# Tuning a nanobody against an archaeal DUF2190 protein

The target is a DUF2190 family protein from a Methanosarcinales archaeon. Its binding site is a largely hydrophobic patch of beta strands with a loop alongside.

Target sequence: MIDVNTLRPSGIRRKLMMSAVHVVTTAGNYIIGHFPHGATLRGIWFVPTVALTVADEVMDIGITATGKTIIDAVTVPYTTSAIGTPVDIFQTKGTTGGLTELAAGATVWATPTGASTAGTGFFVIEYEDRNN

Starting nanobody (VHH): QVQLVESGGGLVRTGGSLRLSCAASGSSSGILYVKWYRQAPGLQREWIATIFGLYFVFYASSVEGRFTGSRENEETVYLYLNNLEPEDTAVYYCEVTFEGDTPSYWGQGTQVTVSS

The predicted pose of the binder on its target:
């Protein structure tokens, strides 16, 4: 965990957390972050390590397996998402998304629901610490 | 106008080291990320590292532990290539994306040749 101005060198200090690499073309539920002291979420990025193919991926992000209270159905386009390029998935919250304040002990989950036939990657979560 | 110049390539023996640089000029926005790629003859371009923001760097598994990315300043990024092997022979490119609504920019590449 890095406590520096990693993405925005002026203004509010932000931290980054990186998940393990996941295959995002399966119907799985992946833990992508843990926040023992809580956090305010400021961004979530998906970084492909193997290209998505055939169809876009769609992701739900929540605080439970299959949950979508953080992000409800964001699209990761297979034609424009390049290996190694952070894709900002936090810009689209969806109907039931929008949670940004995580309680102490929270776990963040990603659930791919799309039809892409290939793809792996990891998530980067930008956040501000909380002592809850 | 944004201009990118890669440099630092050359001929080196197996086990040697090089420092590549990527210098970007002409932008009024901060760099959001810099990606390093390499392309060997007849192969597709391979992503090898991303420097995200100022200090966060992540790597392809093929180079992790051997290559180190860093940012010198707002216009210059380095890629340190250590313990080079013949399989690392390629043209190395940087791609820069700035904050805001700016397209990605590429350089012309710098050749790295690793002799056995």
């Amino acid at each position: 965990m890095i406590d520096v101005n990693t993405l925005r060198p002026s203004g509010i200090r932000r931290k980054l957390m990186m998940s393990a690499v996941h295959v995002v073309t399966t119907a799985g539920n992946y833990i992508i972050g843990h926040f023992p002291h809580g956090a305010t979420l400021r961004g979530i990025w998906f970084v492909p390590t193997v290209a998505l193919t055939v169809a876009d991926e769609v992701m739900d992000i929540g605080i439970t397996a299959t949950g979508k209270t953080i992000i409800d159905a964001v699209t990761v386009p297979y034609t424009t998402s390049a290996i190694g390029t952070p894709v900002d998935i936090f810009q689209t919250k969806g109907t039931t998304g929008g949670l940004t304040e995580l309680a102490a002990g929270a776990t963040v989950w990603a659930t791919p629901t799309g039809a892409s036939t290939a793809g792996t990657g990891f998530f980067v979560i930008e956040y501000e610490d909380r002592n809850n | 106008q944004v201009q990118l110049v890669e440099s630092g390539g050359g001929l080196v023996r197996t086990g040697g080291s090089l420092r590549l640089s990527c210098a970007a000029s002409g932008s009024s926005s901060g760099i959001l990320y810099v990606k390093w790629y390499r392309q060997a003859p007849g192969l597709q371009r391979e992503w090898i590292a991303t420097i995200f923001g100022l200090y966060f760097v992540f790597y392809a598994s093929s180079v992790e532990g051997r290559f180190t990315g860093s940012r010198e300043n707002e216009e210059t990024v380095y890629l340190y290539l250590n313990n080079l092997e013949p399989e690392d022979t390629a043209v190395y490119y940087c791609e820069v994306t700035f904050e805001g609504d700016t397209p990605s920019y590429w350089g012309q590449g710098t050749q790295v040749t690793v002799s056995s």

All structures here are predicted, and every binding outcome is computed from their interfaces rather than measured. Numbering is sequential along each chain and follows no antibody scheme.

At the start, the binder's CDR2 lays phenylalanines across the site: F52 against target W45 and P86, F56 against I2, L16, M18 and V124, and F58 against V47 and F122. Binder Y33 and K35 in CDR1, framework W47 and CDR2 T50 hold the target loop from I83 to P86. Each variant is built on, and compared with, the best design so far, called the parent.

1. Where F52D is made, the binder's predicted affinity slips. In the parent, this CDR2 ring rests on target W45 and P86, whereas the aspartate variant cannot be placed reliably. A short, charged side chain is probably a poor partner for these nonpolar rings, since burying a carboxylate strips away its water. The starting design remains the parent.

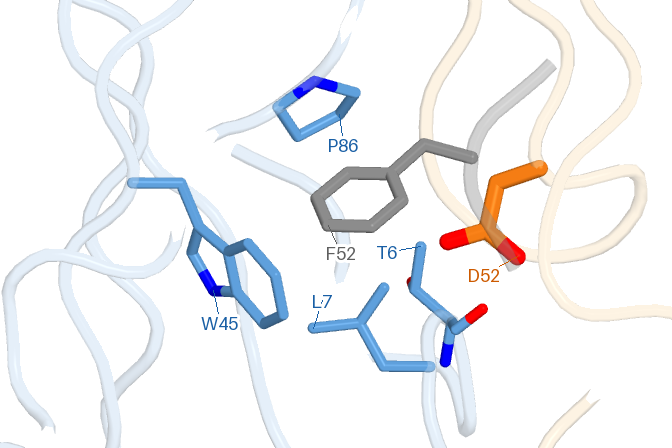
F52D is overlaid on the parent's pose, with the old side chain gray, the new one orange, and target T6, L7, W45 and P86 blue. Dashes in these pictures mark polar contacts in a single prediction; the description keeps to bonds found in a majority of the models.

2. Binding with F56P is predicted to worsen. The parent's F56 covers target I2, L16, M18 and V124, and with proline no dependable complex emerges. Proline offers less surface and restricts the backbone, either of which could unsettle this part of CDR2. The mutation is dropped.

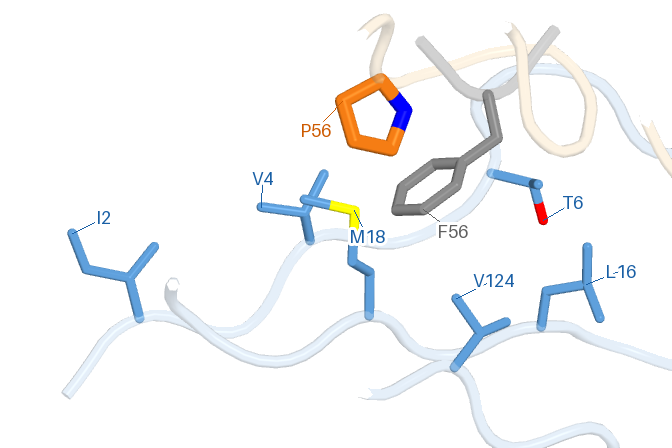
F56P is shown with target I2, L16, M18 and V124.

3. For G53D+F58N, modelled binding deteriorates relative to the parent. Binder G53 has no stable contact to lose, but F58 lies against target V47 and F122, which should suit a polar asparagine poorly. The variant's placement is uncertain and the effects of the two mutations cannot be separated. Neither is kept.

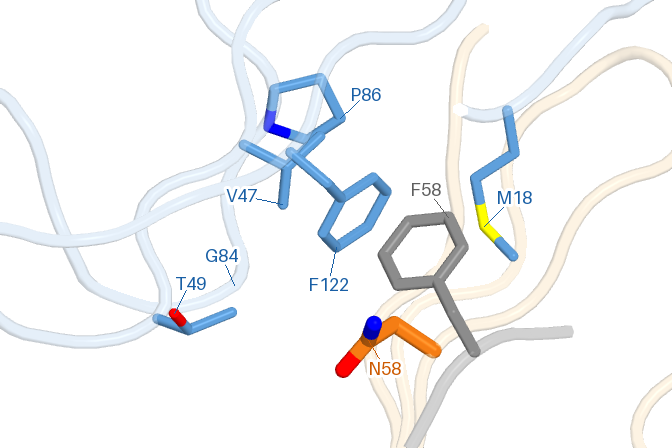
F58N is shown with target V47, G84, P86 and F122.

4. Where L54P+F58D is made, expected affinity falls. In the parent's CDR2, L54 only grazes target N5 and T6, while F58 sits on V47 and F122. The variant has no convincing docked position. A charge facing hydrophobic residues is a plausible cause, though proline may also distort the loop. The parent stands.

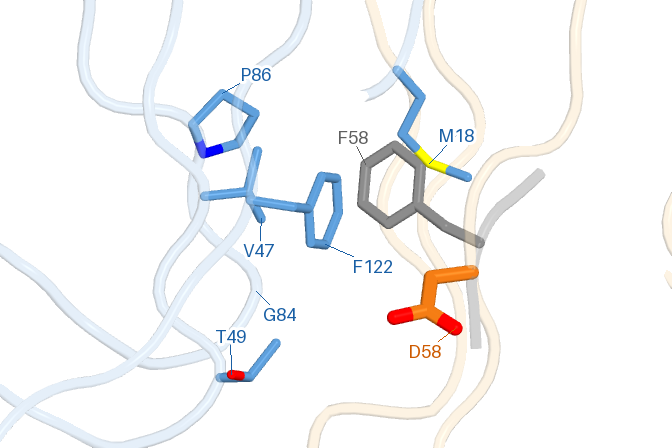
F58D is shown among target M18, V47, P86 and F122.

5. Computed binding with Y55G worsens. This CDR2 tyrosine has no consistent target contact, yet its replacement leaves the complex poorly defined, so the contacts do not explain the result. Glycine might make the loop too flexible to hold its neighbours in place. The tyrosine stays.

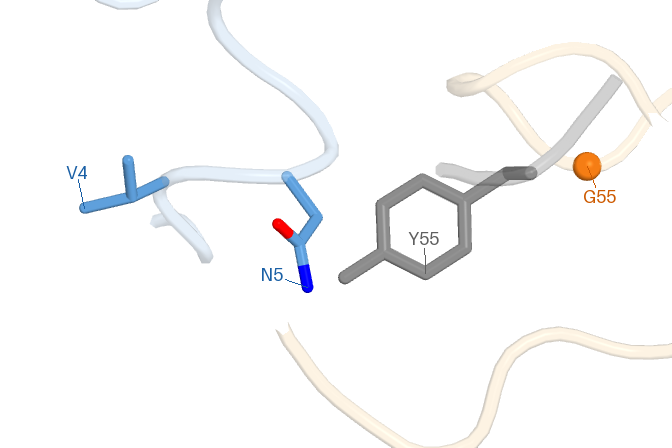
Y55G is shown near target V4 and N5.

6. With Y33M+Y55A, predicted binding deteriorates against the parent. Binder Y33 in CDR1 leans on target T85 and P86, while Y55 has no regular partner. A flat ring often packs well against proline, and flexible methionine may not reproduce that fit. With paired mutations and no trustworthy pose, this is only an inference, and both are discarded.

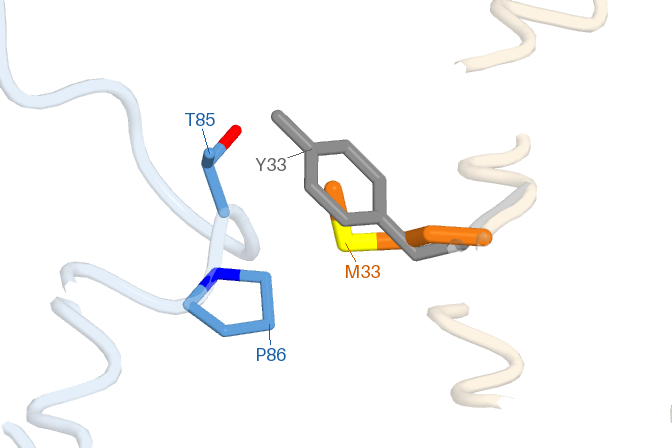
Y33M is overlaid on the parent's pose beside target T85 and P86.

7. Where G53K is made, predicted affinity climbs sharply. Glycine offers no lasting contact at this CDR2 position, but lysine lies against target W45. The binder also shifts, so that its F58 gains target P86 and its F56 leaves I2. Lysine is more than a charge: its long hydrocarbon stem can pack on an aromatic face, which, together with the new pose, may account for the gain. This variant becomes the parent.

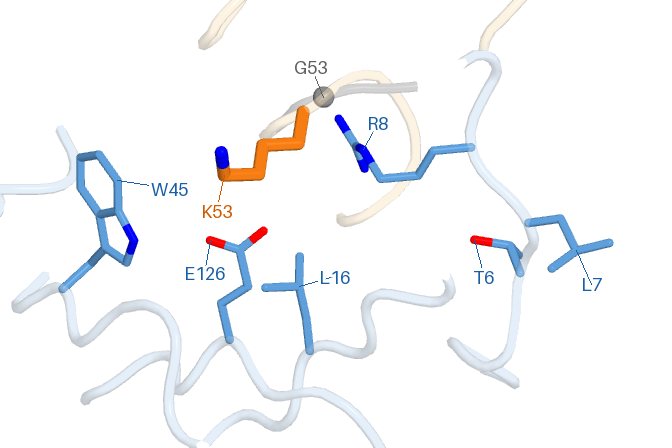
G53K is shown with target L16, W45 and E126.

8. Binding with Y55S+P103T is predicted to improve. In the current parent, binder Y55 touches target L16, a contact that serine gives up. Position 103 in CDR3 has no steady partner before or after. The pose moves again: binder L54 gains target R14 and K15, and T50 gains P86, while F56 loses V124 and F58 loses P86. The benefit therefore seems indirect, perhaps a reseating of CDR2, and cannot be assigned to either mutation. Both are carried forward.

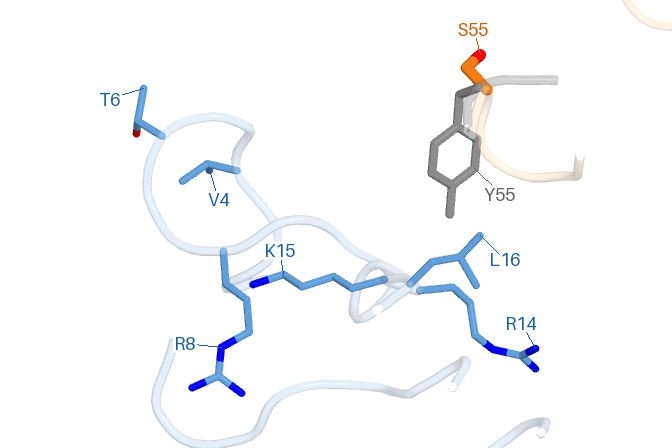
Y55S is shown with target R14, K15 and L16.

9. For F58D, modelled binding deteriorates greatly relative to the parent. Binder F58 now nestles against target V47, F122 and V124, and the aspartate variant finds no reliable pose. This time the mutation is made alone, so the loss can be traced to position 58. The likely reason is that this hydrophobic cluster offers nothing to compensate a buried charge. The parent is retained.

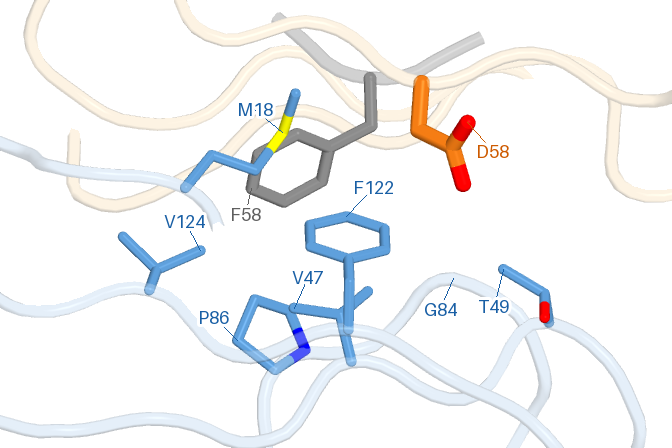
F58D is shown facing target V47, F122 and V124.

10. Where F52V+K53T is made, expected affinity drops steeply. In the parent, F52 contacts target L16, W45 and P86, while K53 rests on W45 and forms a salt bridge with target E126. The variant cannot be positioned with confidence. Both replacements are short and branched, so they probably lack the reach, and threonine has no charge to pair with glutamate. Neither is adopted.

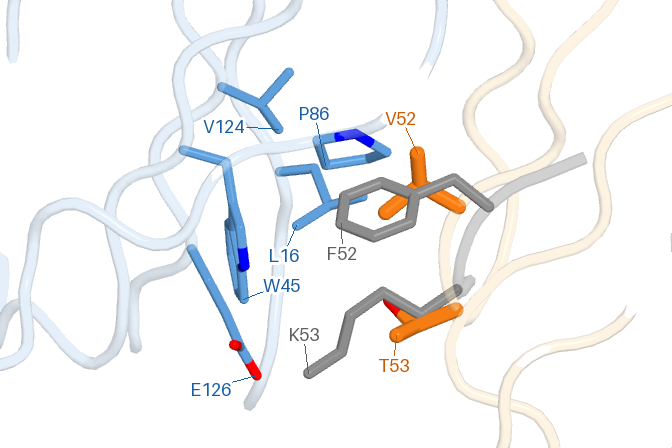
F52V+K53T is shown with target L16, W45, P86 and E126.

11. Computed binding with F52Y+F58Y worsens severely. The parent's F52 meets target L16, W45 and P86, and its F58 meets V47, F122 and V124. Each mutation adds only a hydroxyl, yet no credible complex results. At least one ring tip may lack the room or the hydrogen-bond partner that a buried hydroxyl needs. Both phenylalanines stay.

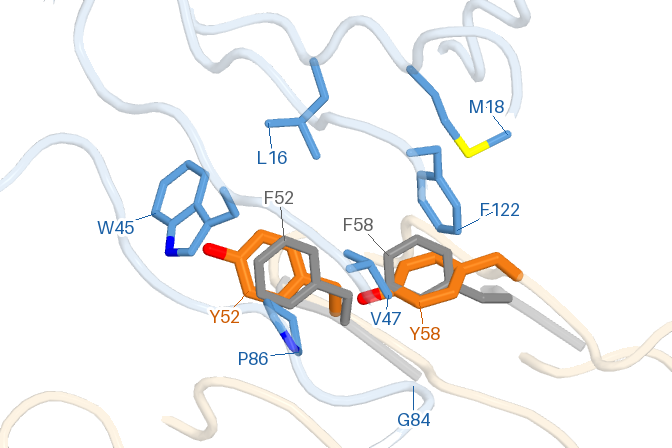
F52Y+F58Y is shown with target L16, W45, V47, P86 and F122.

12. With F56P made on the current parent, predicted binding deteriorates markedly. Proline still touches target L16 and M18, as the phenylalanine does, but elsewhere binder T50 loses target P86 and binder L54 loses R14. Keeping the same neighbours need not mean packing as well, and proline's backbone constraint may disturb the rest of CDR2. The mutation is again rejected.

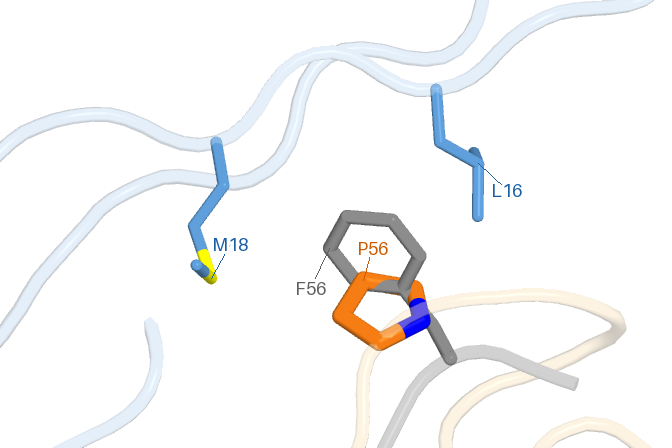
F56P is shown against target L16 and M18.

13. Where F52M+F58I is made, modelled affinity slips. Methionine keeps target W45 and P86 and trades L16 for V124, while isoleucine keeps V47 and F122 but loses V124. Binder K53 gains packing on target L16 and E126, and F56 on M17, without making up the difference. Hydrophobic character alone seems insufficient, and a broad ring may matter at one or both positions. The parent is unchanged.

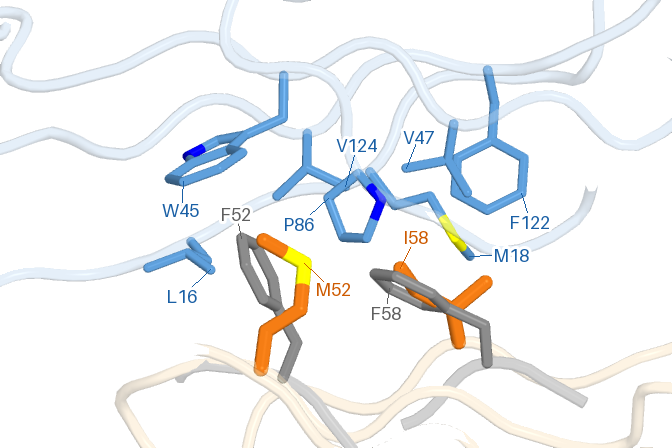
F52M+F58I is shown with target W45, V47, P86, F122 and V124.

14. Binding with L54I is expected to worsen. The parent's leucine lies along target R14, K15 and L16, whereas isoleucine holds none of them steadily. Binder F52 also loses L16, although F56 gains V124. The two side chains are isomers, so shape is the likely issue: branching next to the backbone may prevent the fit that leucine achieves. Leucine is kept.

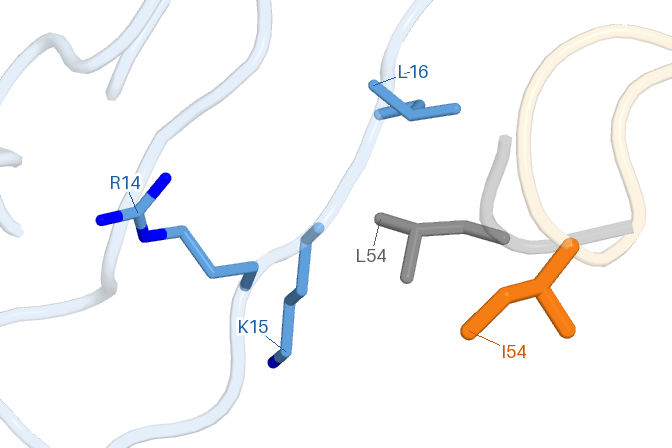
L54I is shown beside target R14, K15 and L16.

15. For L54V+F58I, computed binding falls far below the parent's. Valine loses leucine's hold on target R14, K15 and L16, and I58 reaches V47 and F122 but not V124. Binder T50 loses target P86 and F52 loses L16, while K53 picks up L16 and F56 picks up V124. Valine also branches next to the backbone, consistent with the reading of L54I, though F58I may share the blame. Neither goes forward.

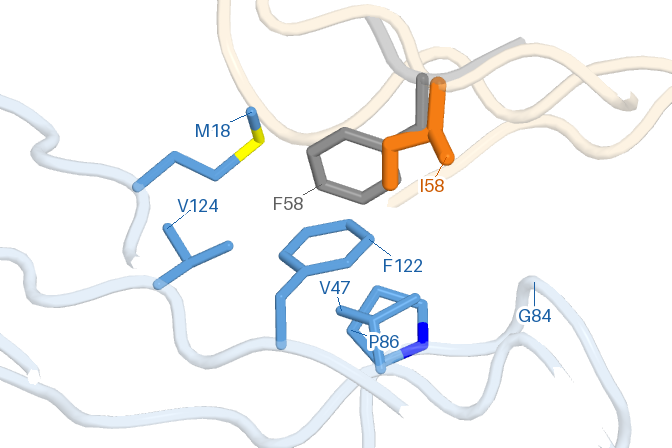
F58I is shown with target V47, F122 and V124.

16. Where F56L+F58W is made, predicted affinity climbs. Leucine retains target L16 and M18 and adds V124. Tryptophan retains V47, F122 and V124, extends to G84 and P86, and hydrogen-bonds to the G84 backbone. Binder K53 gains packing on target E126, while T50 loses P86, and K35 loses both its contact with G84 and its hydrogen bond to the I83 backbone. The larger ring with its NH donor appears well suited to spanning strands and loop, although neither mutation is tested alone. Both are kept.

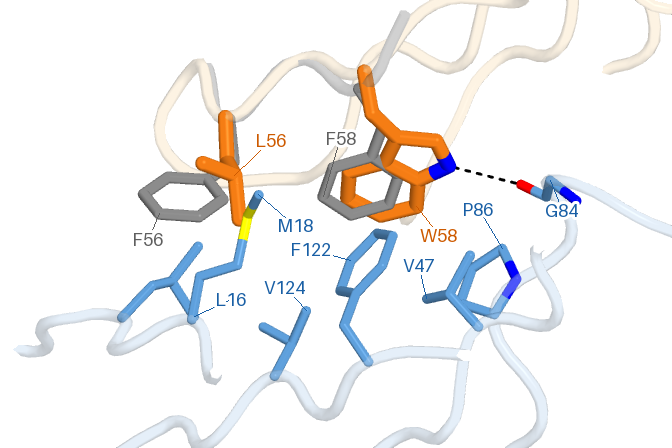
F56L+F58W is shown with target L16, M18, V47, G84, P86, F122 and V124.

The best design overall carries G53K+Y55S+F56L+F58W+P103T. It is predicted to bind far better than the starting nanobody, and its interface is modelled with confidence.

Final sequence: QVQLVESGGGLVRTGGSLRLSCAASGSSSGILYVKWYRQAPGLQREWIATIFKLSLVWYASSVEGRFTGSRENEETVYLYLNNLEPEDTAVYYCEVTFEGDTTSYWGQGTQVTVSS

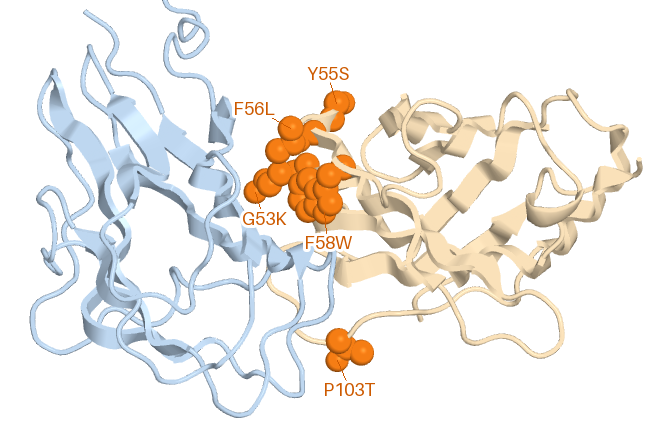
The final complex is shown with the target pale blue, the binder pale orange, and side chains that differ from the start as orange spheres.

Against this target, the predictions favor a binder whose CDR2 covers the hydrophobic strands with closely fitted side chains. They favor phenylalanine at 52 against target L16, W45, P86 and V124, and lysine at 53, long and positive enough to pair with target E126. Leucine suits position 54, along target R14 to L16. Leucine at 56 together with tryptophan at 58 covers the patch from target L16 and M18 across to V47 and F122, and adds a hydrogen bond to the G84 backbone. Binder Y33, K35, W47 and T50 hold the neighbouring target loop through packing and hydrogen bonds, though their alternatives are little explored.

The predictions disfavor aspartate at 52 or 58, proline at 56, isoleucine at 54 and, in the starting design, glycine at 55. On the evidence of paired mutations only, they also argue against valine at 54, and against replacing the rings at both 52 and 58 with tyrosines or aliphatic side chains. Even a conservative substitution needs to match the shape of this surface as well as its hydrophobicity.